Side-chain swaps in a nanobody against a clostridial protein

The target is a large polyvalent protein associated domain-containing protein from Clostridia, possibly a single domain of it.

Target sequence: MYEGSTAILKMLHVYLEGEPMDENEYRCRITEYDPEREYMYMTLEEGDLTGISLDAEYDCRICEEDVSCQGSVRERYFDKEGSRLVFSVENGFYKNNLN

Starting nanobody, numbered sequentially along the chain: QVQLVESGGGLVQPGGSLRLSCAASGFTFEDSGMNWVRQPPGKGLEWVSGITAIVDFPTYADSVEGRFTIIRDNDKKMVYLQMTSLKTEDTAVYYCAKDSGRGFGFFYGPEGLESEGQGTQVTVSS

Here is the predicted structure of the unmutated complex.
């Protein structure tokens, strides 16, 4: 669906008490989308994986499509091929701009 | 309230085996990554192993890779650590921990650890 696209994650809201807002942007590549569970599987290309919170809401902008969604990061891990994320999509996908 | 109860520790000789268990309650277990961390005598916490929930992907510290296996059982809400080829350096109190926040335990530091179990003592001694 959006596989191979660039996604930019930015924290909108943190749920965990005492955890500060994070103003960094995280550049990811979407590697797979599971439409049944609404999970986007991503690889982190720019940014520090340890800065991404499991208890926060993120804006996810899909650059090639100029479309966004909102959701939460459900998993973070490293494997031999890099830094991985599982992102749960909430509230569907929205166009960012009117032309 | 998150509750994590570790068990299965004991005294074992070098080269021996033990299986640690962690019983989890008070959260949606099948949605959370789980970790084992340990505290050697007189030292701070050291991450040992983790396993993700959705991808079910195990990771290990270099010092234990090839000797320890982390196992997740969602039906029983249990995490296990199967330890083999134990060394005296493995002597520690072992805790399980739920992933949360940032600074997760996959690669160092106990940041992102949410709860406190009592731990289970593993002693490897001749």
């Amino acid at each position: 669906m959006y596989e191979g696209s660039t996604a930019i994650l930015k924290m909108l809201h943190v749920y965990l008490e005492g955890e500060p807002m994070d103003e960094n942007e995280y550049r990811c590549r979407i590697t797979e989308y599971d439409p049944e569970r609404e999970y986007m599987y991503m690889t982190l290309e720019e940014g520090d994986l340890t800065g991404i919170s499991l208890d926060a809401e993120y804006d996810c902008r899909i650059c090639e499509e100029d479309v966004s969604c909102q959701g939460s990061v459900r998993e973070r891990y490293f494997d031999k091929e890099g830094s991985r994320l599982v992102f749960s999509v909430e509230n569907g996908f929205y166009k960012n701009n009117l032309n | 309230q998150v509750q994590l109860v570790e068990s299965g520790g004991g005294l074992v000789q070098p080269g021996g085996s033990l299986r640690l268990s962690c019983a989890a309650s008070g959260f949606t277990f099948e949605d959370s990554g789980m970790n084992w961390v340990r505290q050697p005598p007189g030292k701070g916490l050291e991450w040992v192993s983790g396993i993700t929930a959705i991808v079910d992907f195990p990771t290990y510290a270099d010092s234990v890779e090839g000797r320890f296996t982390i196992i997740r059982d969602n039906d029983k809400k249990m995490v296990y650590l199967q330890m083999t080829s134990l060394k005296t350096e493995d002597t520690a109190v072992y805790y399980c921990a739920k992933d949360s926040g940032r600074g997760f335990g996959f690669f160092y530091g106990p940041e992102g650890l949410e709860s406190e179990g009592q731990g289970t003592q593993v002693t490897v001694s001749s």

All structures and outcomes described here are computed predictions, and none has been measured in an experiment.

The first mutant carries F104Y and F107K, and the pair is predicted to be harmless. Binder Phe104 rests against target Leu49, whereas the tyrosine lies against target Thr50. Binder Phe107 has no steady partner, but the lysine reaches target Phe78, and binder Tyr108 also meets target Thr50. These new contacts bring no net benefit, so the starting design remains the parent.

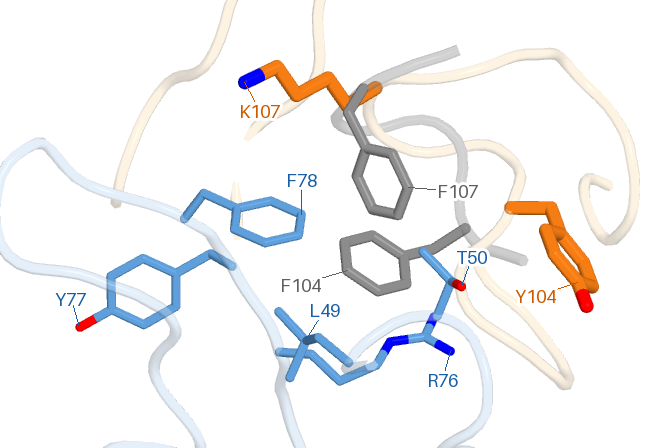
F104Y and F107K near target Leu49, Thr50 and Phe78, with old side chains gray, new ones orange and target residues blue. Dashes in these pictures mark polar contacts in a single prediction; the description keeps to bonds found in a majority of the models.

Combining G101K with F104E gives a large predicted loss. In the parent, the backbone of Gly101 hydrogen-bonds to the target's Leu54 backbone and to its Asp55 and Arg76. The mutant cannot be placed reliably on the target. A lysine may crowd that close approach, and a glutamate may be a poor neighbor for the nonpolar target Leu49.

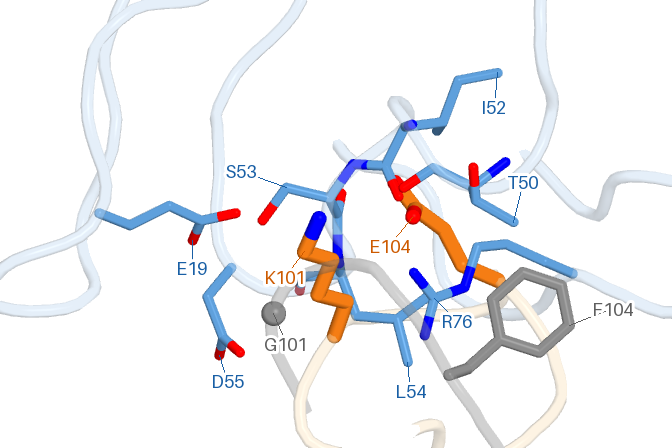
G101K and F104E laid onto the parent's pose, near target Thr50, Leu54, Asp55 and Arg76.

With R102Y and F106Y, computed binding goes down sharply. Binder Arg102 forms a salt bridge with target Glu19 and a hydrogen bond to the backbone of target Pro20, while binder Phe106 leans on target Tyr77. The mutant has no dependable pose. Tyrosine cannot replace the arginine's charge, a plausible cause, though the swaps are not separated.

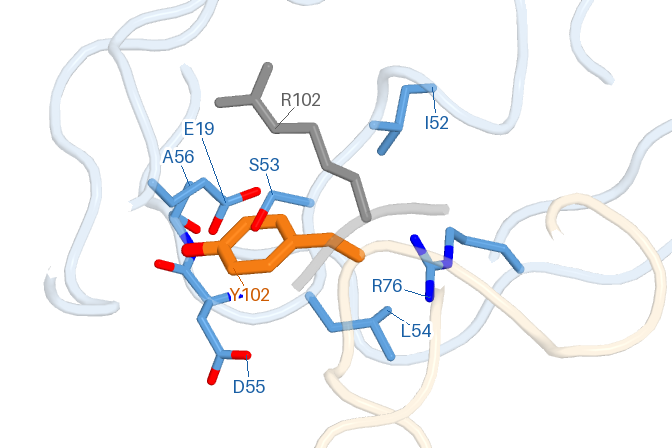
R102Y on the parent's pose, beside target Glu19, Ser53 and Arg76.

The mutant with G101K and F107M is inferior by the score. Binder Phe107 has no steady contact to lose, so suspicion falls on replacing Gly101 and disturbing its backbone hydrogen bonds. The mutant's placement is too uncertain to confirm this.

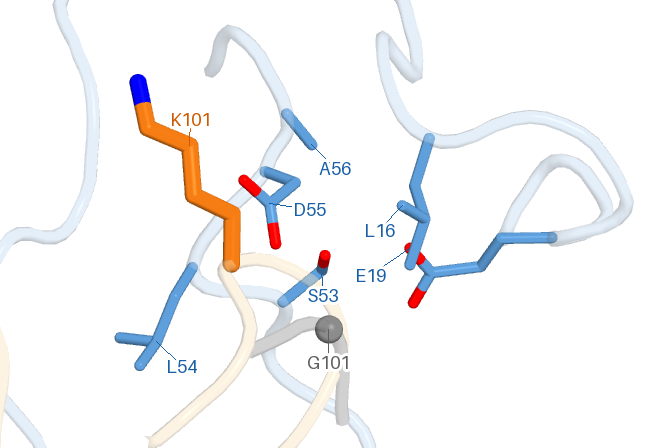
G101K on the parent's pose, among target Ser53, Leu54 and Asp55.

Together, V55L and D99M are predicted to impair binding severely. Binder Val55 sits against target Tyr41 and Tyr77, and binder Asp99 against target Leu54. No trustworthy complex emerges for the mutant. Both new side chains are hydrophobic, so shape, or the lost charge, may matter more here than added nonpolar surface.

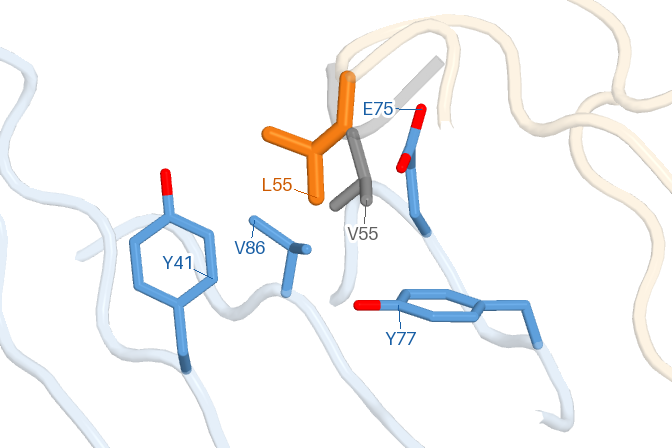
V55L with target Tyr41, Glu75, Tyr77 and Val86.

Pairing D31E with F106R gives a predicted gain. Binder Asp31 only grazes target Arg74, but glutamate, longer by one methylene, forms a salt bridge with it. Binder Arg106 gives up the phenylalanine's contact with target Tyr77 and finds no steady replacement. The salt bridge is the visible addition, but either swap could be responsible. This mutant becomes the parent.

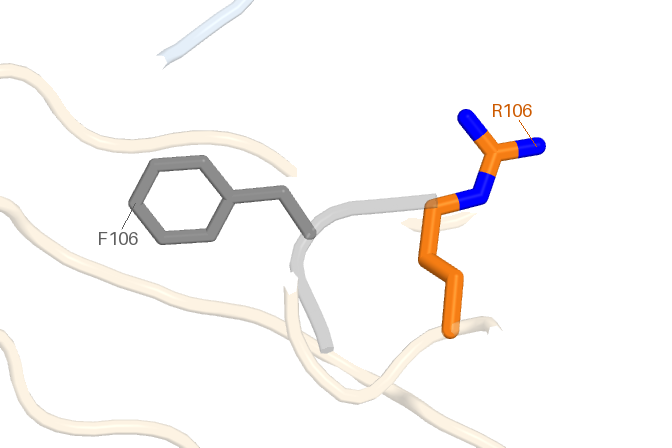
F106R with the old binder laid onto the new pose, and no target residue near enough to draw.

The swaps G101E, G105L and F107E are predicted to be very harmful. In this parent, Gly105 has no steady partner and Phe107 touches target Thr50. The mutant has no reliable pose. A glutamate at binder position 101 would put both bulk and negative charge near target Asp55, although the other swaps could contribute.

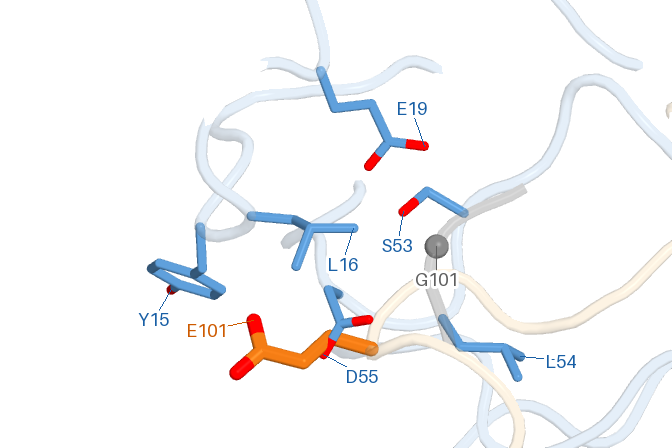
G101E on the parent's pose, near target Glu19, Leu54 and Asp55.

For I54M with R102Q, computed binding goes far down. Binder Ile54 nestles among target Tyr39, Arg74, Glu75 and Val86, where a flexible methionine may fit less well. Glutamine can donate hydrogen bonds but cannot keep the arginine's salt bridge to target Glu19. Both explanations are inferences, since the mutant's position is unresolved.

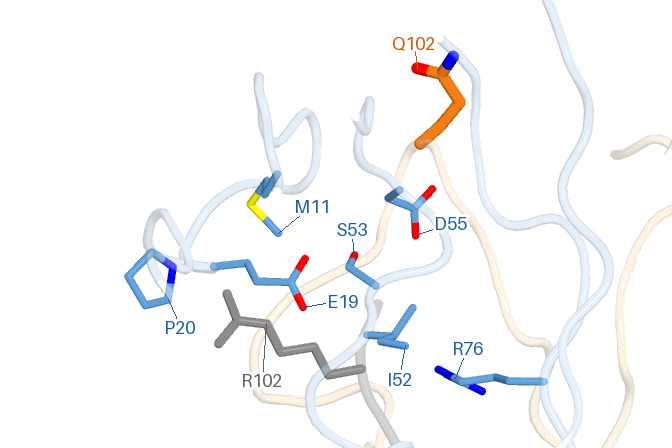
R102Q on the parent's pose, beside target Glu19, Pro20 and Ser53.

A mutant bearing V55T, F57H and G101F is far inferior by the score. The first two swaps make the binder residues facing target Tyr77 more polar, and the third puts a large ring where the backbone approaches target Leu54. With no credible pose for the mutant, these effects cannot be disentangled.

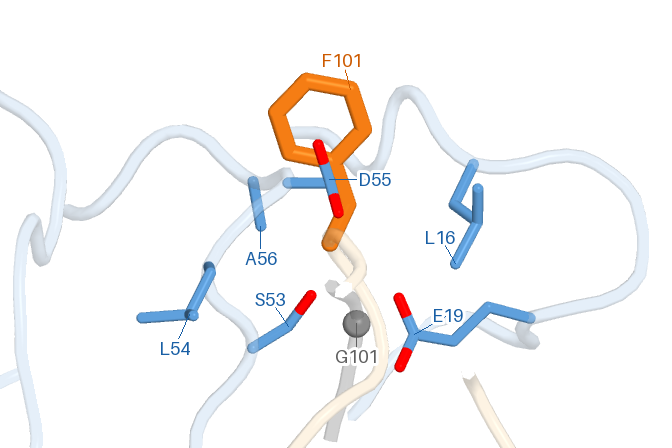
G101F on the parent's pose, near target Leu16, Leu54 and Asp55.

F57H and G101E together bring a large predicted loss. The parent's Phe57 lies against target Tyr77 and Asp79, and the mutant again cannot be placed with confidence. Positive, negative and aromatic replacements for binder Gly101 have all accompanied losses, which suggests a lack of room or a backbone shape that needs glycine.

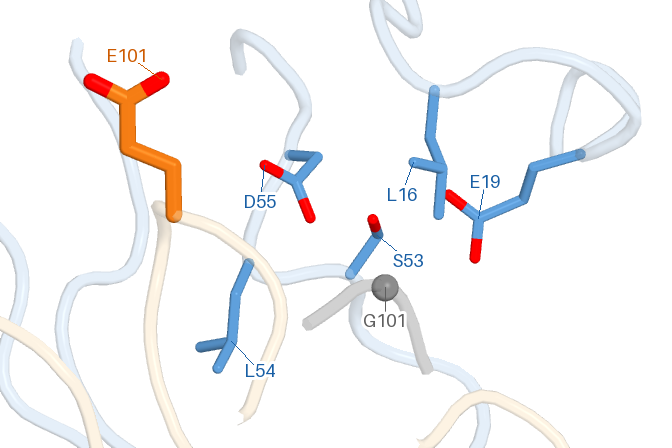
G101E on the parent's pose, among target Ser53, Leu54 and Asp55.

The combination of T52S, F57Y and D99E is predicted to impair binding greatly. Binder Thr52 contacts target Glu75 and Tyr77, and in this parent Asp99 forms a salt bridge with target Arg76. The swaps merely remove a methyl, add a hydroxyl and lengthen an acid, yet no convincing complex remains. At least one of these sites probably demands a precise fit.

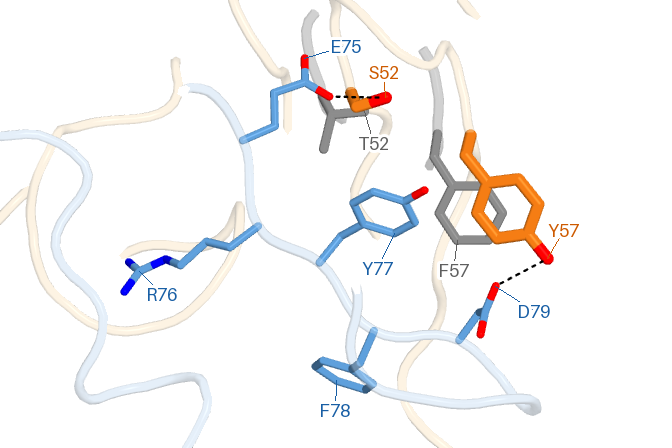
F57Y and T52S with target Glu75, Tyr77 and Asp79.

When E31D accompanies G101E, computed binding goes down steeply. The first swap shortens the side chain that reaches target Arg74, and the mutant's pose is uncertain. Because the starting nanobody has a defined interface with Asp31, replacing its Gly101 is the likelier main cause.

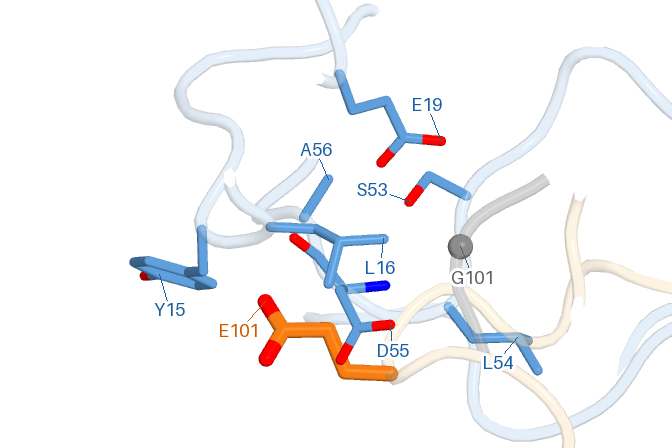
G101E on the parent's pose, near target Tyr15, Leu54 and Asp55.

The swaps S100K, G105L and F107E are predicted to improve binding. Where glycine has no steady contact, binder Leu105 settles against target Leu49, Thr50, Arg76 and Phe78, a patch offering nonpolar surface for a leucine to cover. Binder Lys100, like the serine, only brushes the target, and Glu107 loses the phenylalanine's contact with target Thr50. A backbone hydrogen bond to target Arg76 passes from binder Gly101 to Arg102. Leucine is the likeliest contributor, though it is not tested alone. The earlier mutant with G101E also carries G105L and F107E, which strengthens the case against G101E. All three swaps, S100K, G105L and F107E, enter the parent.

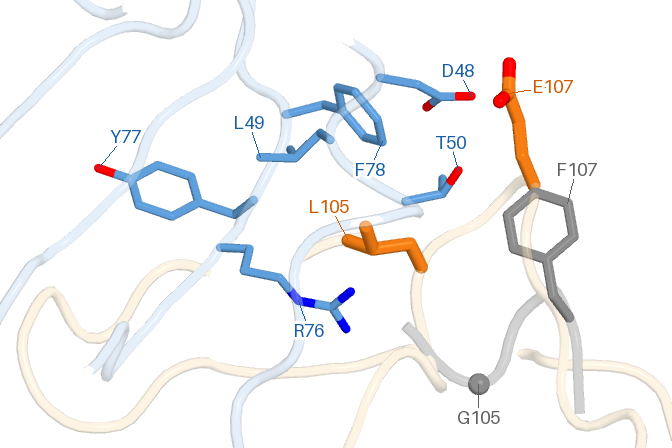
G105L and F107E near target Leu49, Thr50, Arg76 and Phe78, with the old binder laid onto the new pose.

S32Y with F57H is predicted to be harmful. Neither residue at binder position 32 makes a steady contact. Binder His57 still touches target Tyr77 and hydrogen-bonds to target Asp79, but the pose shifts. New salt bridges join binder Glu65 to target Lys80 and binder Arg102 to target Asp55, while binder Val55 trades target Tyr77 for Val86. Target Leu54 loses both its contact with binder Asp99 and its backbone bond to binder Gly101. The added charge pairs apparently do not make up for the original fit.

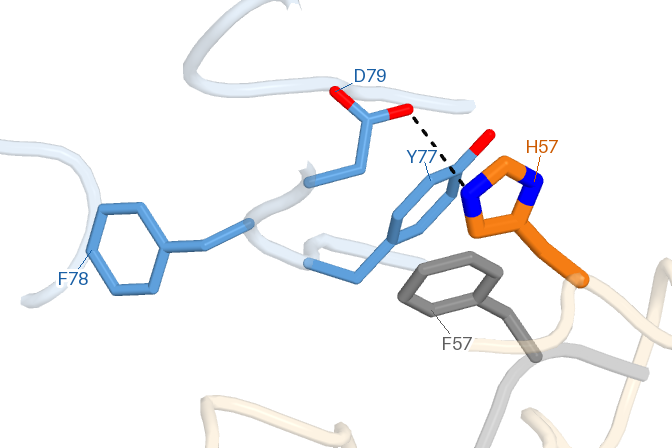
F57H beside target Tyr77, Phe78 and Asp79.

The mutant with E31D and Y108G is superior by the score. In the current parent, Glu31 only skims target Arg74, whereas the restored Asp31 makes a backbone hydrogen bond to it. The earlier salt bridge therefore seems dispensable. Binder Gly108 drops the tyrosine's contact with target Thr50, and the contacts do not show why that would help. Both swaps are carried forward.

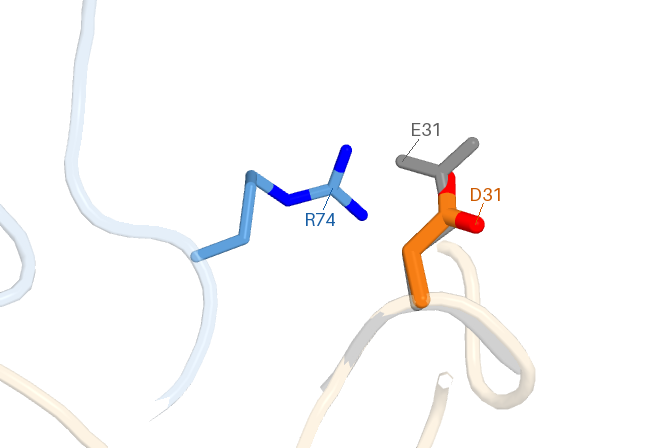
E31D beside target Arg74.

Introducing V55T, L105G and R106F produces a large predicted loss. Binder Gly105 gives up all the leucine's contacts, while Phe106 touches target Phe78 just as the parent's Arg106 now does. Binder Thr55 adds a hydrogen bond to target Glu75 but leaves target Tyr41, and binder Thr52 loses its own bond to that glutamate. Binder Arg102 also loses hydrogen bonds to target Gly51 and Arg76, although binder Gly101 and Gly103 gain others. Uncovering the leucine's patch is a likely cause, but V55T in particular may share the blame. The parent stands.

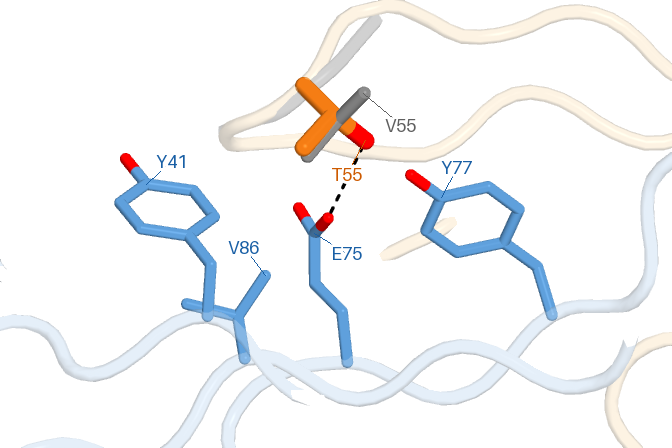
V55T with target Tyr41, Glu75, Tyr77 and Val86.

The best design is thus the one reached with E31D and Y108G. It differs from the start by S100K, G105L, F106R, F107E and Y108G, with position 31 back to aspartate. Its predicted gain over the start is large, and its interface is modelled with moderate confidence.

Final sequence: QVQLVESGGGLVQPGGSLRLSCAASGFTFEDSGMNWVRQPPGKGLEWVSGITAIVDFPTYADSVEGRFTIIRDNDKKMVYLQMTSLKTEDTAVYYCAKDKGRGFLREGGPEGLESEGQGTQVTVSS

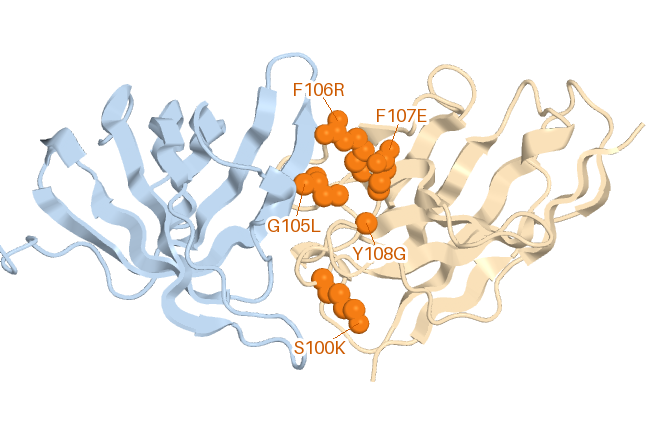
The final complex, with the target pale blue, the binder pale orange and side chains that differ from the start as orange spheres.

The predictions favor a binder that holds this target with two segments. In CDR2, Thr52, Ala53, Ile54 and Val55 hydrogen-bond to target Glu75, mostly through backbone bonds. The branched, nonpolar Ile54 and Val55 and the aromatic Phe57 together cover target Tyr39, Tyr41, Tyr77 and Val86. Nearby, binder Asp31 is enough to engage target Arg74.

In the second segment, the predictions favor Asp99 against target Leu54, glycine at 101 for backbone pairing with that same leucine, arginine at 102 to complement target Glu19, and leucine at 105 to cover the patch around target Leu49 and Phe78. Aromatic rings at binder positions 106 to 108 appear unnecessary.

The changes to avoid are adding a side chain at binder position 101, removing the charge at 102, returning 105 to glycine, and altering Asp99 or the CDR2 contacts, even conservatively. Since every mutant combines swaps, these preferences are inferred from patterns, most strongly for Gly101.